Reading mutations in an antibody Fv against UPF0102 protein A4V03_14130

The target, UPF0102 protein A4V03_14130 from Bacteroidota: MAEHNDLGKSGENAAVAYLEQKGYLIRDRNWRKGHFELDIVAAKDNELVVVEVKTRSDTLFAAPEDAVDLPKIRRTVRAADAYIKLFQIDNPVRFDIITVVGNDGNFKVEHIEEAFYPPLY

The starting antibody Fv: VH: QVQLVQSGAEVKKPGASVKVSCKASGYNVKGSYMNWMRQAPGQGLEWMGWIFFLFDYTKYADKFQGRVTFTLDTSISTAYMELSRLRSDDTAVYYCARQHILRHRAFDYWGQGTLVTVSS VL: DVVMTQSPLSLPVTLGQPASISCRSSQSLLKSSGSNLLHWYLQKPGQSPQLLIYKASNRFSGVPDRFSGSGSGTDFTLKISRVEAEDVGVYYCMQSKHFPYTFGQGTKLEIK

Computed backbone of the complex, before any changes:
Amino acid sequence: MAEHNDLGKSGENAAVAYLEQKGYLIRDRNWRKGHFELDIVAAKDNELVVVEVKTRSDTLFAAPEDAVDLPKIRRTVRAADAYIKLFQIDNPVRFDIITVVGNDGNFKVEHIEEAFYPPLY
Amino acid sequence: QVQLVQSGAEVKKPGASVKVSCKASGYNVKGSYMNWMRQAPGQGLEWMGWIFFLFDYTKYADKFQGRVTFTLDTSISTAYMELSRLRSDDTAVYYCARQHILRHRAFDYWGQGTLVTVSS
Amino acid sequence: DVVMTQSPLSLPVTLGQPASISCRSSQSLLKSSGSNLLHWYLQKPGQSPQLLIYKASNRFSGVPDRFSGSGSGTDFTLKISRVEAEDVGVYYCMQSKHFPYTFGQGTKLEIK
């Protein structure tokens, strides 16, 4: 239980380090408002970038269909909409996924830019 | 195993409409886009647009905007493409193809194709 | 629209010899992550297209290792190290970075 929480935090730290190395400005981490949660909110090239981090300790990657958490995607889109309205964001918004596989000190990071096209209004 | 099975060939007159079905199996359709392409006889491939199952959200190529409609029936894992006001130059083989949500943005599995012939 | 230009359009090849197909995009297909949104398909005679290479250089599951893709930005190449009879068909490149998604004209590979 403590290791699970530590792995998640370590995975998120790896994702943030990756993004900063790539020139992203980190606006928020673990943003919460009511039931809304966003892992990372970043900015680059006049875009707001909402990043979902998926951390796994094993090196086995399931089929792409098995990696997709559809309920989480719906919640992330709703949370992003709330963030956009709260902070009056008028920039284009992009949704990325970062996968982090491994353990502390040996993470493999994959960045999936624009993982899906959200129906934001 | 992923499979896309399309409806059979159709012959239509100019001005009619056609509706092609694409039944998906072997995966969760909500985690994908269904893309539609066509290929006129002896010609290359042309992208018509996609529908995102999760949000029932469509994108049409501008050329087809106003004439094409994509729909889905998630209860039977089936996508539909309807093309209206048919012309003779709409004669083509129509394909559905899967694009996974994790943005390979490639079409990894294709239906067998549906020949639509438009003649007077 | 992004124009995809393939060369050659017709490619007669002797069995067992290498083949190379060029694809040029009118706009860059390179994302900041280093990925190129350029894909290769083969349409065998009488069949629907099948995915060979995705994101410029990644072989799709079940594709023989004699197929390889390379290139970045606007210039891409598909290579077949040793052509086999089953490789006959029309090869298409496709870009998926810009709407509308667009295909090259196709390259018809034939055995001499």

The site on the target includes helical residues P64, E65, L70, I73, R74 and V77, strand residues I97 and E110 to I112, and loop residues Y24, V68 and E113 to P119. Target residues have no prefix, while H: and L: mark the antibody's heavy and light chains, each numbered sequentially rather than by an antibody scheme. All structures and outcomes here are computed, and none has been checked by experiment. Each mutant is made from the current lead and compared with it, beginning with the starting Fv.

1. L:K31L raises predicted affinity and becomes the current lead. The starting Fv cannot be placed reliably on the target, whereas the mutant rests its new CDR-L1 leucine against E113. Lysine might seem the natural partner for glutamate, but glutamate also has a short hydrocarbon stem, which may suit leucine.

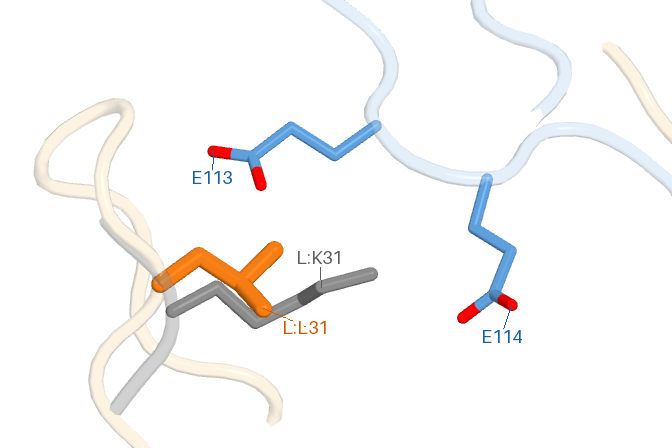
L:K31L beside E113 and E114, with the old side chain in gray, the new one in orange and target residues in blue. These views use one predicted model apiece and draw its polar contacts as dashes; the discussion ignores those that don't recur across predictions.

2. H:N28F makes a far poorer predicted binder and is dropped. The CDR-H1 asparagine only grazes L70, and with phenylalanine the model finds no dependable binding mode. A nearby leucine is no guarantee that a large hydrophobic ring will fit, although so light a contact does not explain the size of the loss.

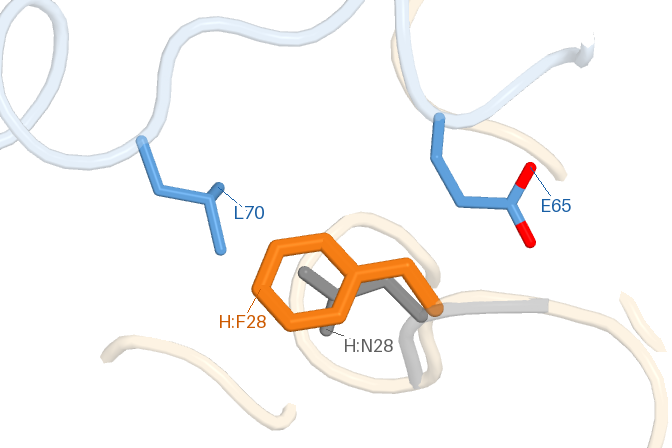
H:N28F, shown with target residues E65 and L70.

3. H:R103F is predicted to be neutral, so the current lead stays. The CDR-H3 arginine lies against P64, while phenylalanine makes no lasting contact. Meanwhile H:H100 picks up P64, which may compensate, and H:K30 comes near the similarly charged R74.

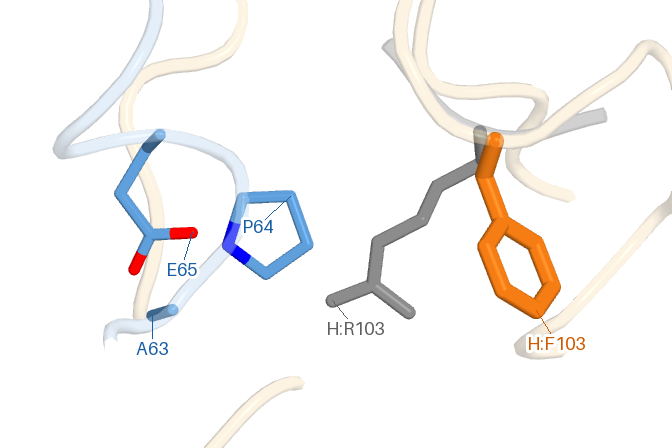
H:R103F with A63, P64 and E65 of the target.

4. With H:Y33A + H:R103I, predicted affinity falls sharply, and neither mutation is kept. In the current lead, H:Y33 of CDR-H1 hydrogen-bonds to the Y117 backbone and H:R103 touches P64. The mutant has no reliable placement. Since position H:103 tolerates phenylalanine, the lost tyrosine is the likelier cause, but neither mutation is tested alone.

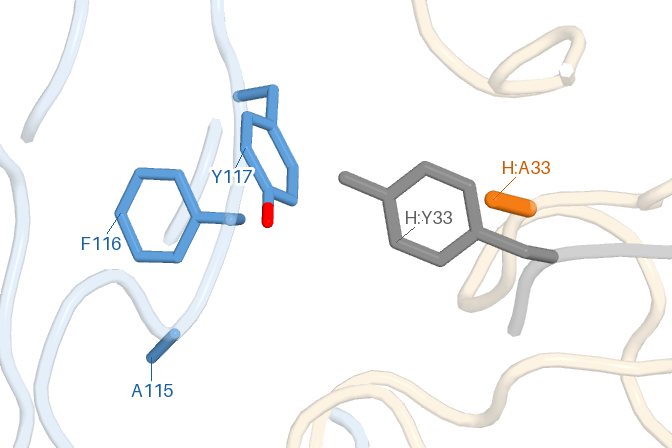
H:Y33A beside target residues A115, F116 and Y117.

5. H:H100D is predicted to be strongly deleterious and is set aside. The CDR-H3 histidine sits against E65, and with aspartate the complex becomes uncertain. Placing a carboxylate next to another probably turns a useful contact into repulsion.

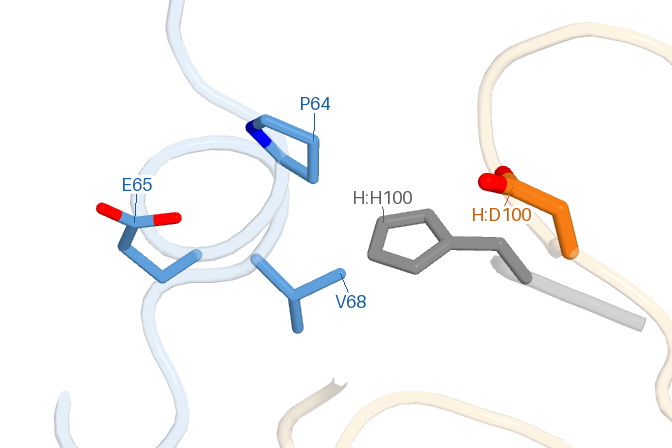
H:H100D with the target's P64, E65 and V68.

6. L:S32R is much less likely to bind, by the model, and is discarded. This CDR-L1 serine hydrogen-bonds to Y24 and E113 through its side chain, and to E113 through its backbone as well. The arginine mutant has no convincing fit. Although its charge complements E113, arginine is probably too long to reproduce the close geometry of a small hydroxyl.

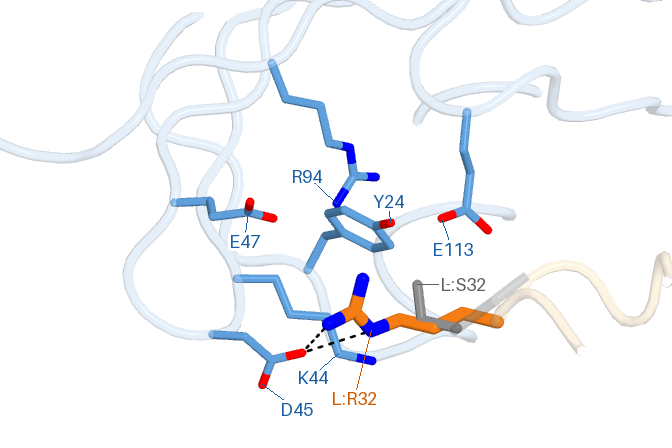
L:S32R among target residues Y24, K44, D45, E47, R94 and E113.

7. Predicted affinity is far lower with H:W50K, leaving the current lead unchanged. The CDR-H2 tryptophan packs against Y117, and with lysine the model cannot settle on an orientation. A flexible, charged chain is presumably a poor substitute for a broad aromatic surface beside a tyrosine.

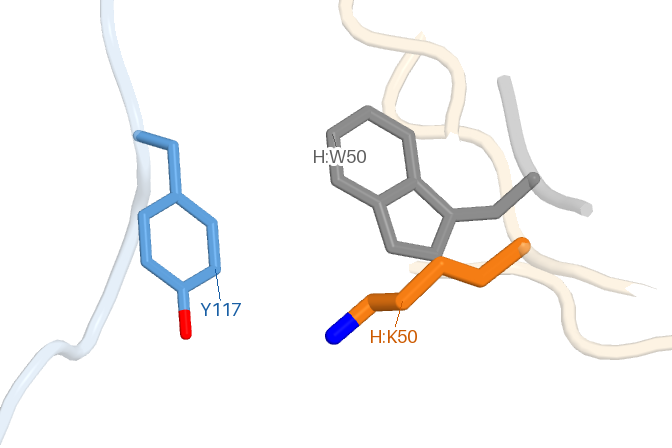
H:W50K next to Y117 of the target.

8. H:K30E + L:N58T is a better predicted binder, and both mutations are carried forward. In CDR-H1, a lysine that only brushes L70 gives way to a glutamate that forms a salt bridge with R74. Position L:58 in CDR-L2 has no regular contact before or after. Elsewhere, H:I101 gains I97 and H:L54 loses L70. The new charge pair is a plausible explanation, though the double mutant cannot establish that.

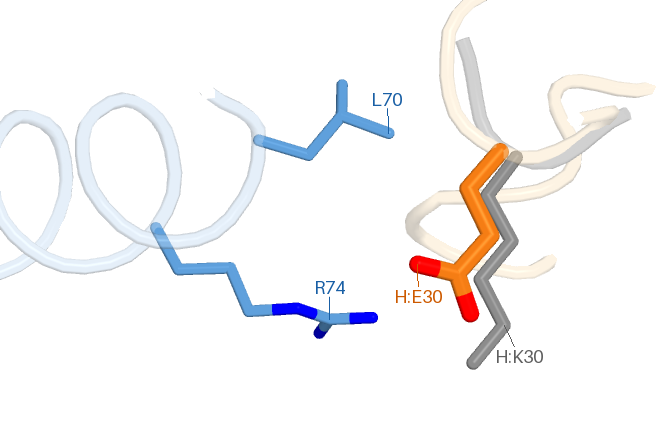
H:K30E with target residues L70 and R74.

9. H:T58P + L:S96A is predicted to be beneficial and becomes the current lead. Neither position, in CDR-H2 and CDR-L3 respectively, engages the target steadily in either form, so contacts do not explain the gain. An indirect effect on loop shape is possible, since proline restricts the backbone and alanine removes a hydroxyl.

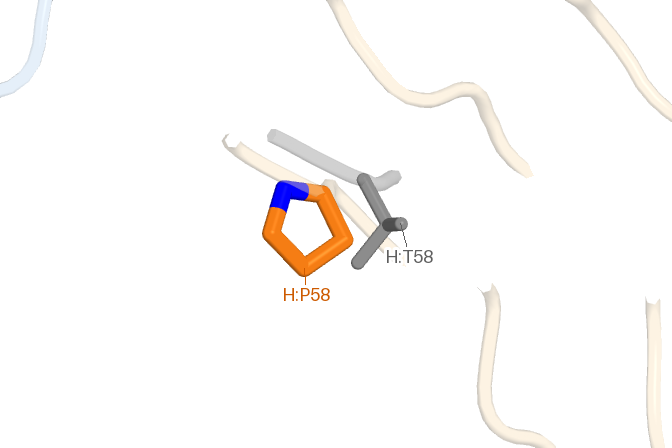
H:T58P, with no target residue near enough to draw.

10. H:I101M + H:L102E lowers predicted affinity greatly and is not retained. These CDR-H3 residues cover a hydrophobic patch, with H:I101 on V68, I97, A115 and F116, and H:L102 on P64, A67, V68, I97 and I112. Methionine keeps only V68 and F116, while glutamate keeps I112 and forms a salt bridge with K54. The bridge apparently cannot repay the nonpolar packing lost across the pair.

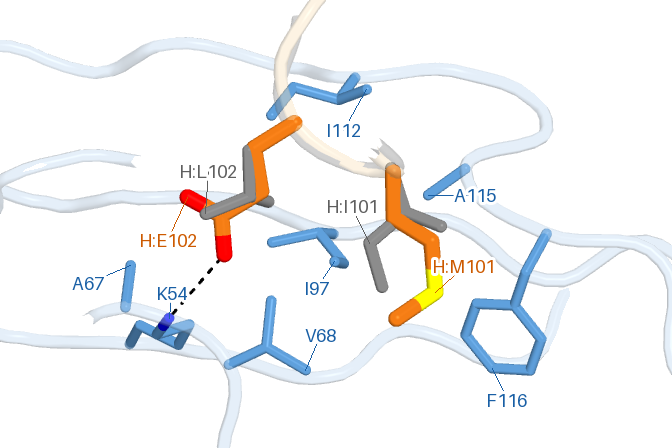
H:I101M + H:L102E with the target's K54, A67, V68, I97, I112, A115 and F116.

11. H:Y57F + H:F107L leaves predicted affinity about the same and is not adopted. In CDR-H2, phenylalanine lies against Y117, P118 and P119 just as tyrosine does, suggesting that the ring matters more than the hydroxyl. Position H:107 in CDR-H3 makes no sustained contact with either side chain.

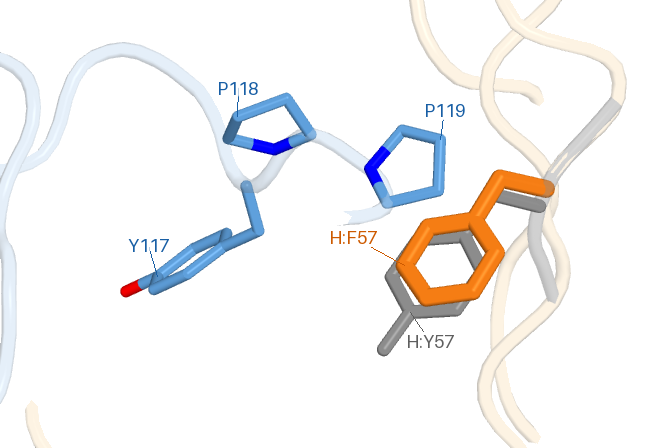
H:Y57F beside target residues Y117, P118 and P119.

12. With H:Q99H, predicted affinity rises, and this mutant becomes the current lead. Neither glutamine nor histidine holds a contact with the target from this CDR-H3 position, but the interface shifts. H:F55 gains I73 and R74, H:H100 takes over V68 from H:I101, and L:S33 gives up its packing against H111 and a hydrogen bond to E113. Histidine may act indirectly, by changing how the loops sit.

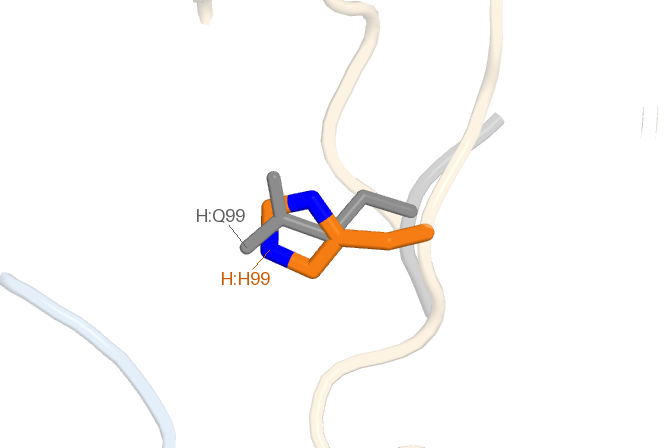
H:Q99H, with no target residue within drawing range.

13. L:S35D is predicted to be neutral and is not carried forward. The CDR-L1 serine has no consistent partner on the target, and aspartate only skims H111. Such a marginal contact probably adds or costs little.

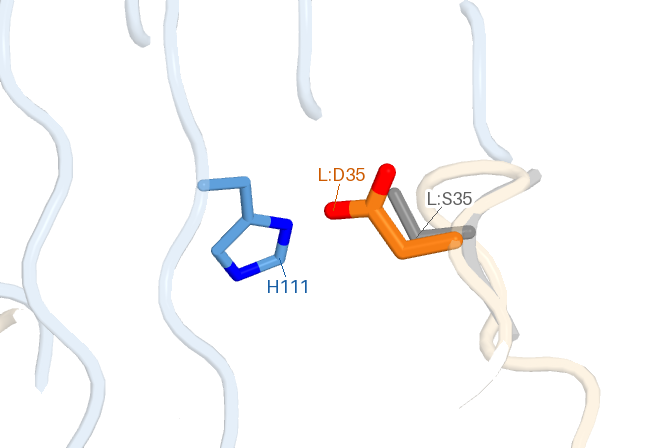
L:S35D near H111 of the target.

14. H:Y57F, now on its own, is about as likely to bind as the current lead, by the model, and tyrosine stays. Phenylalanine keeps P118 and P119, though this time it loses Y117. The single mutation supports the view that the hydroxyl is dispensable.

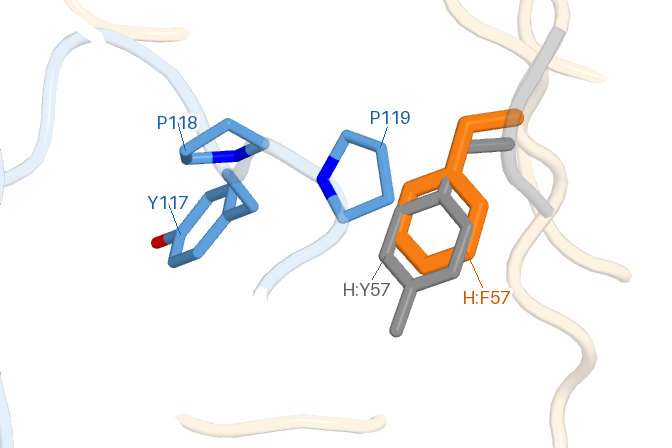
H:Y57F with the target loop residues Y117, P118 and P119.

15. H:F52M + H:L102D is a poorer predicted binder and is dropped. Methionine preserves the CDR-H2 phenylalanine's contact with F116. Aspartate trades leucine's packing against P64, V68 and I97 for a salt bridge with K54, while approaching the negatively charged D66. Elsewhere, H:F55 loses R74, H:R103 loses P64, H:I101 regains V68, and H:D108 is no longer close to E65. As in mutant 10, an acid seems ill suited to this hydrophobic patch, although a second mutation clouds both comparisons.

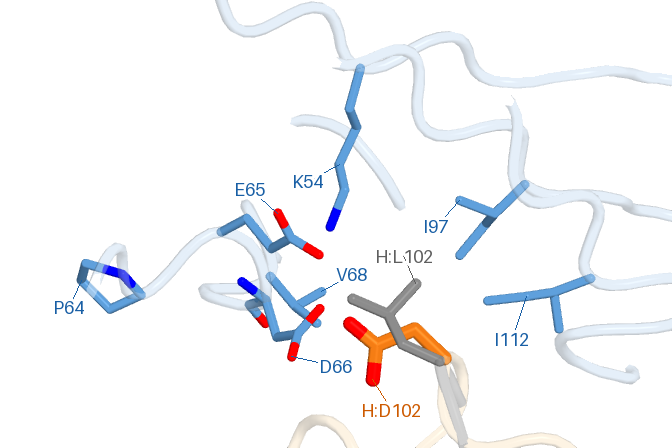
H:L102D among target residues K54, P64, E65, D66, V68, I97 and I112.

16. Predicted affinity is lower for H:I101Y + L:K97N, so the current lead stands. Tyrosine keeps isoleucine's contacts with I97, A115 and F116 and adds V68 and I73, while position L:97 in CDR-L3 has no stable contact either way. H:L102 gains I112 and L:S33 recovers its H111 contact and E113 hydrogen bond, but H:F55 loses R74. More contacts need not mean a better design. The larger ring may crowd the patch, or the light-chain mutation may carry an indirect cost.

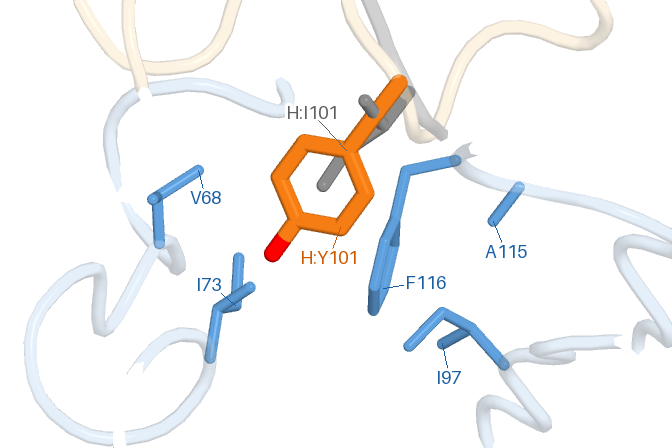
H:I101Y with the target's V68, I73, I97, A115 and F116.

17. H:L54Y + L:Y101I brings no clear change in predicted affinity and is not kept. The CDR-H2 leucine touches L70, I73 and R74, whereas tyrosine gives up I73 and adds a backbone hydrogen bond to R74. Position L:101 in CDR-L3 has no persistent contact before or after. The salt bridge from H:E30 to R74 disappears, as does the packing of H:F52 against F116 and of H:I101 against I97. Gains and losses may roughly cancel.

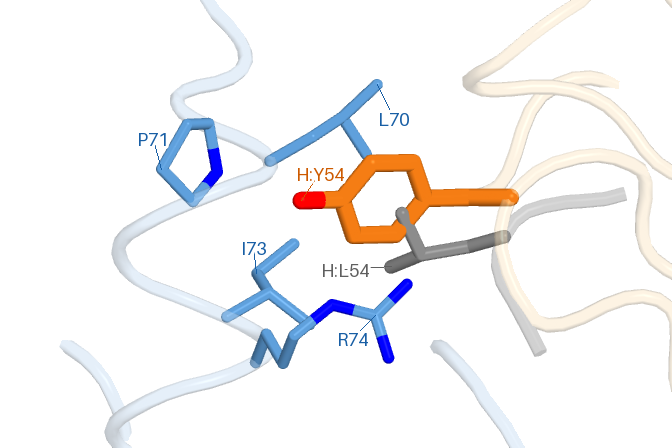
H:L54Y beside target residues L70, P71, I73 and R74.

The best design of the series is mutant 12, a far better predicted binder than the starting Fv, with a confidently modelled interface. It carries H:K30E + H:T58P + H:Q99H + L:K31L + L:N58T + L:S96A.

Its sequence: VH: QVQLVQSGAEVKKPGASVKVSCKASGYNVEGSYMNWMRQAPGQGLEWMGWIFFLFDYPKYADKFQGRVTFTLDTSISTAYMELSRLRSDDTAVYYCARHHILRHRAFDYWGQGTLVTVSS VL: DVVMTQSPLSLPVTLGQPASISCRSSQSLLLSSGSNLLHWYLQKPGQSPQLLIYKASTRFSGVPDRFSGSGSGTDFTLKISRVEAEDVGVYYCMQAKHFPYTFGQGTKLEIK

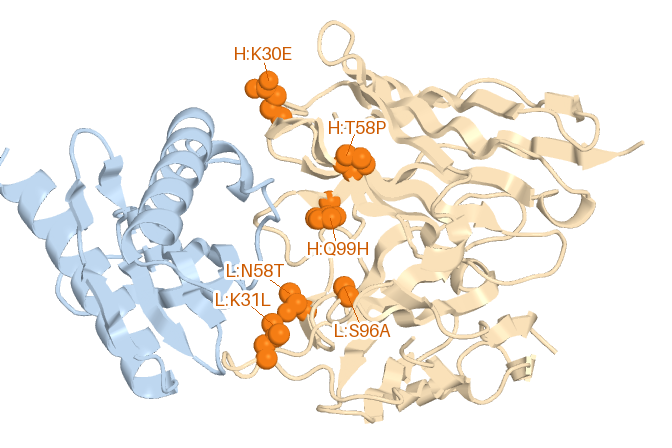
The whole final complex, with the target in pale blue, the antibody in pale orange and side chains that differ from the start as orange spheres.

Against this target, the predictions favor a hydrophobic and aromatic center bordered by well-matched polar groups. Aromatic residues H:Y33, H:W50, H:F52, H:F55 and H:Y57 cover the loop from F116 to P119, with H:Y33 also bonding to its backbone. Either tyrosine or phenylalanine serves at H:57. Aliphatic H:I101 and H:L102 suit the patch around V68 and I97, while H:L54 and H:F55 lie along the helix bearing I73 and R74.

Around that center, the favored design has an acid at H:30 facing R74, histidine at H:100 against E65 and V68, leucine at L:31 against E113, and a small hydroxyl at L:32 for Y24 and E113. Salt bridges from H:R98 to E65 and from L:K55 to E110, along with hydrogen bonds from H:H104 and H:R105, also feature, though no mutant tests them. Positions without direct contact, such as H:99, can matter too.

The predictions argue against acids at H:100 and probably H:102, bulky replacements at H:28 and L:32, and removal of the aromatic ring at H:50 and probably H:33. They favor preserving hydrophobic packing over trading it for a new salt bridge.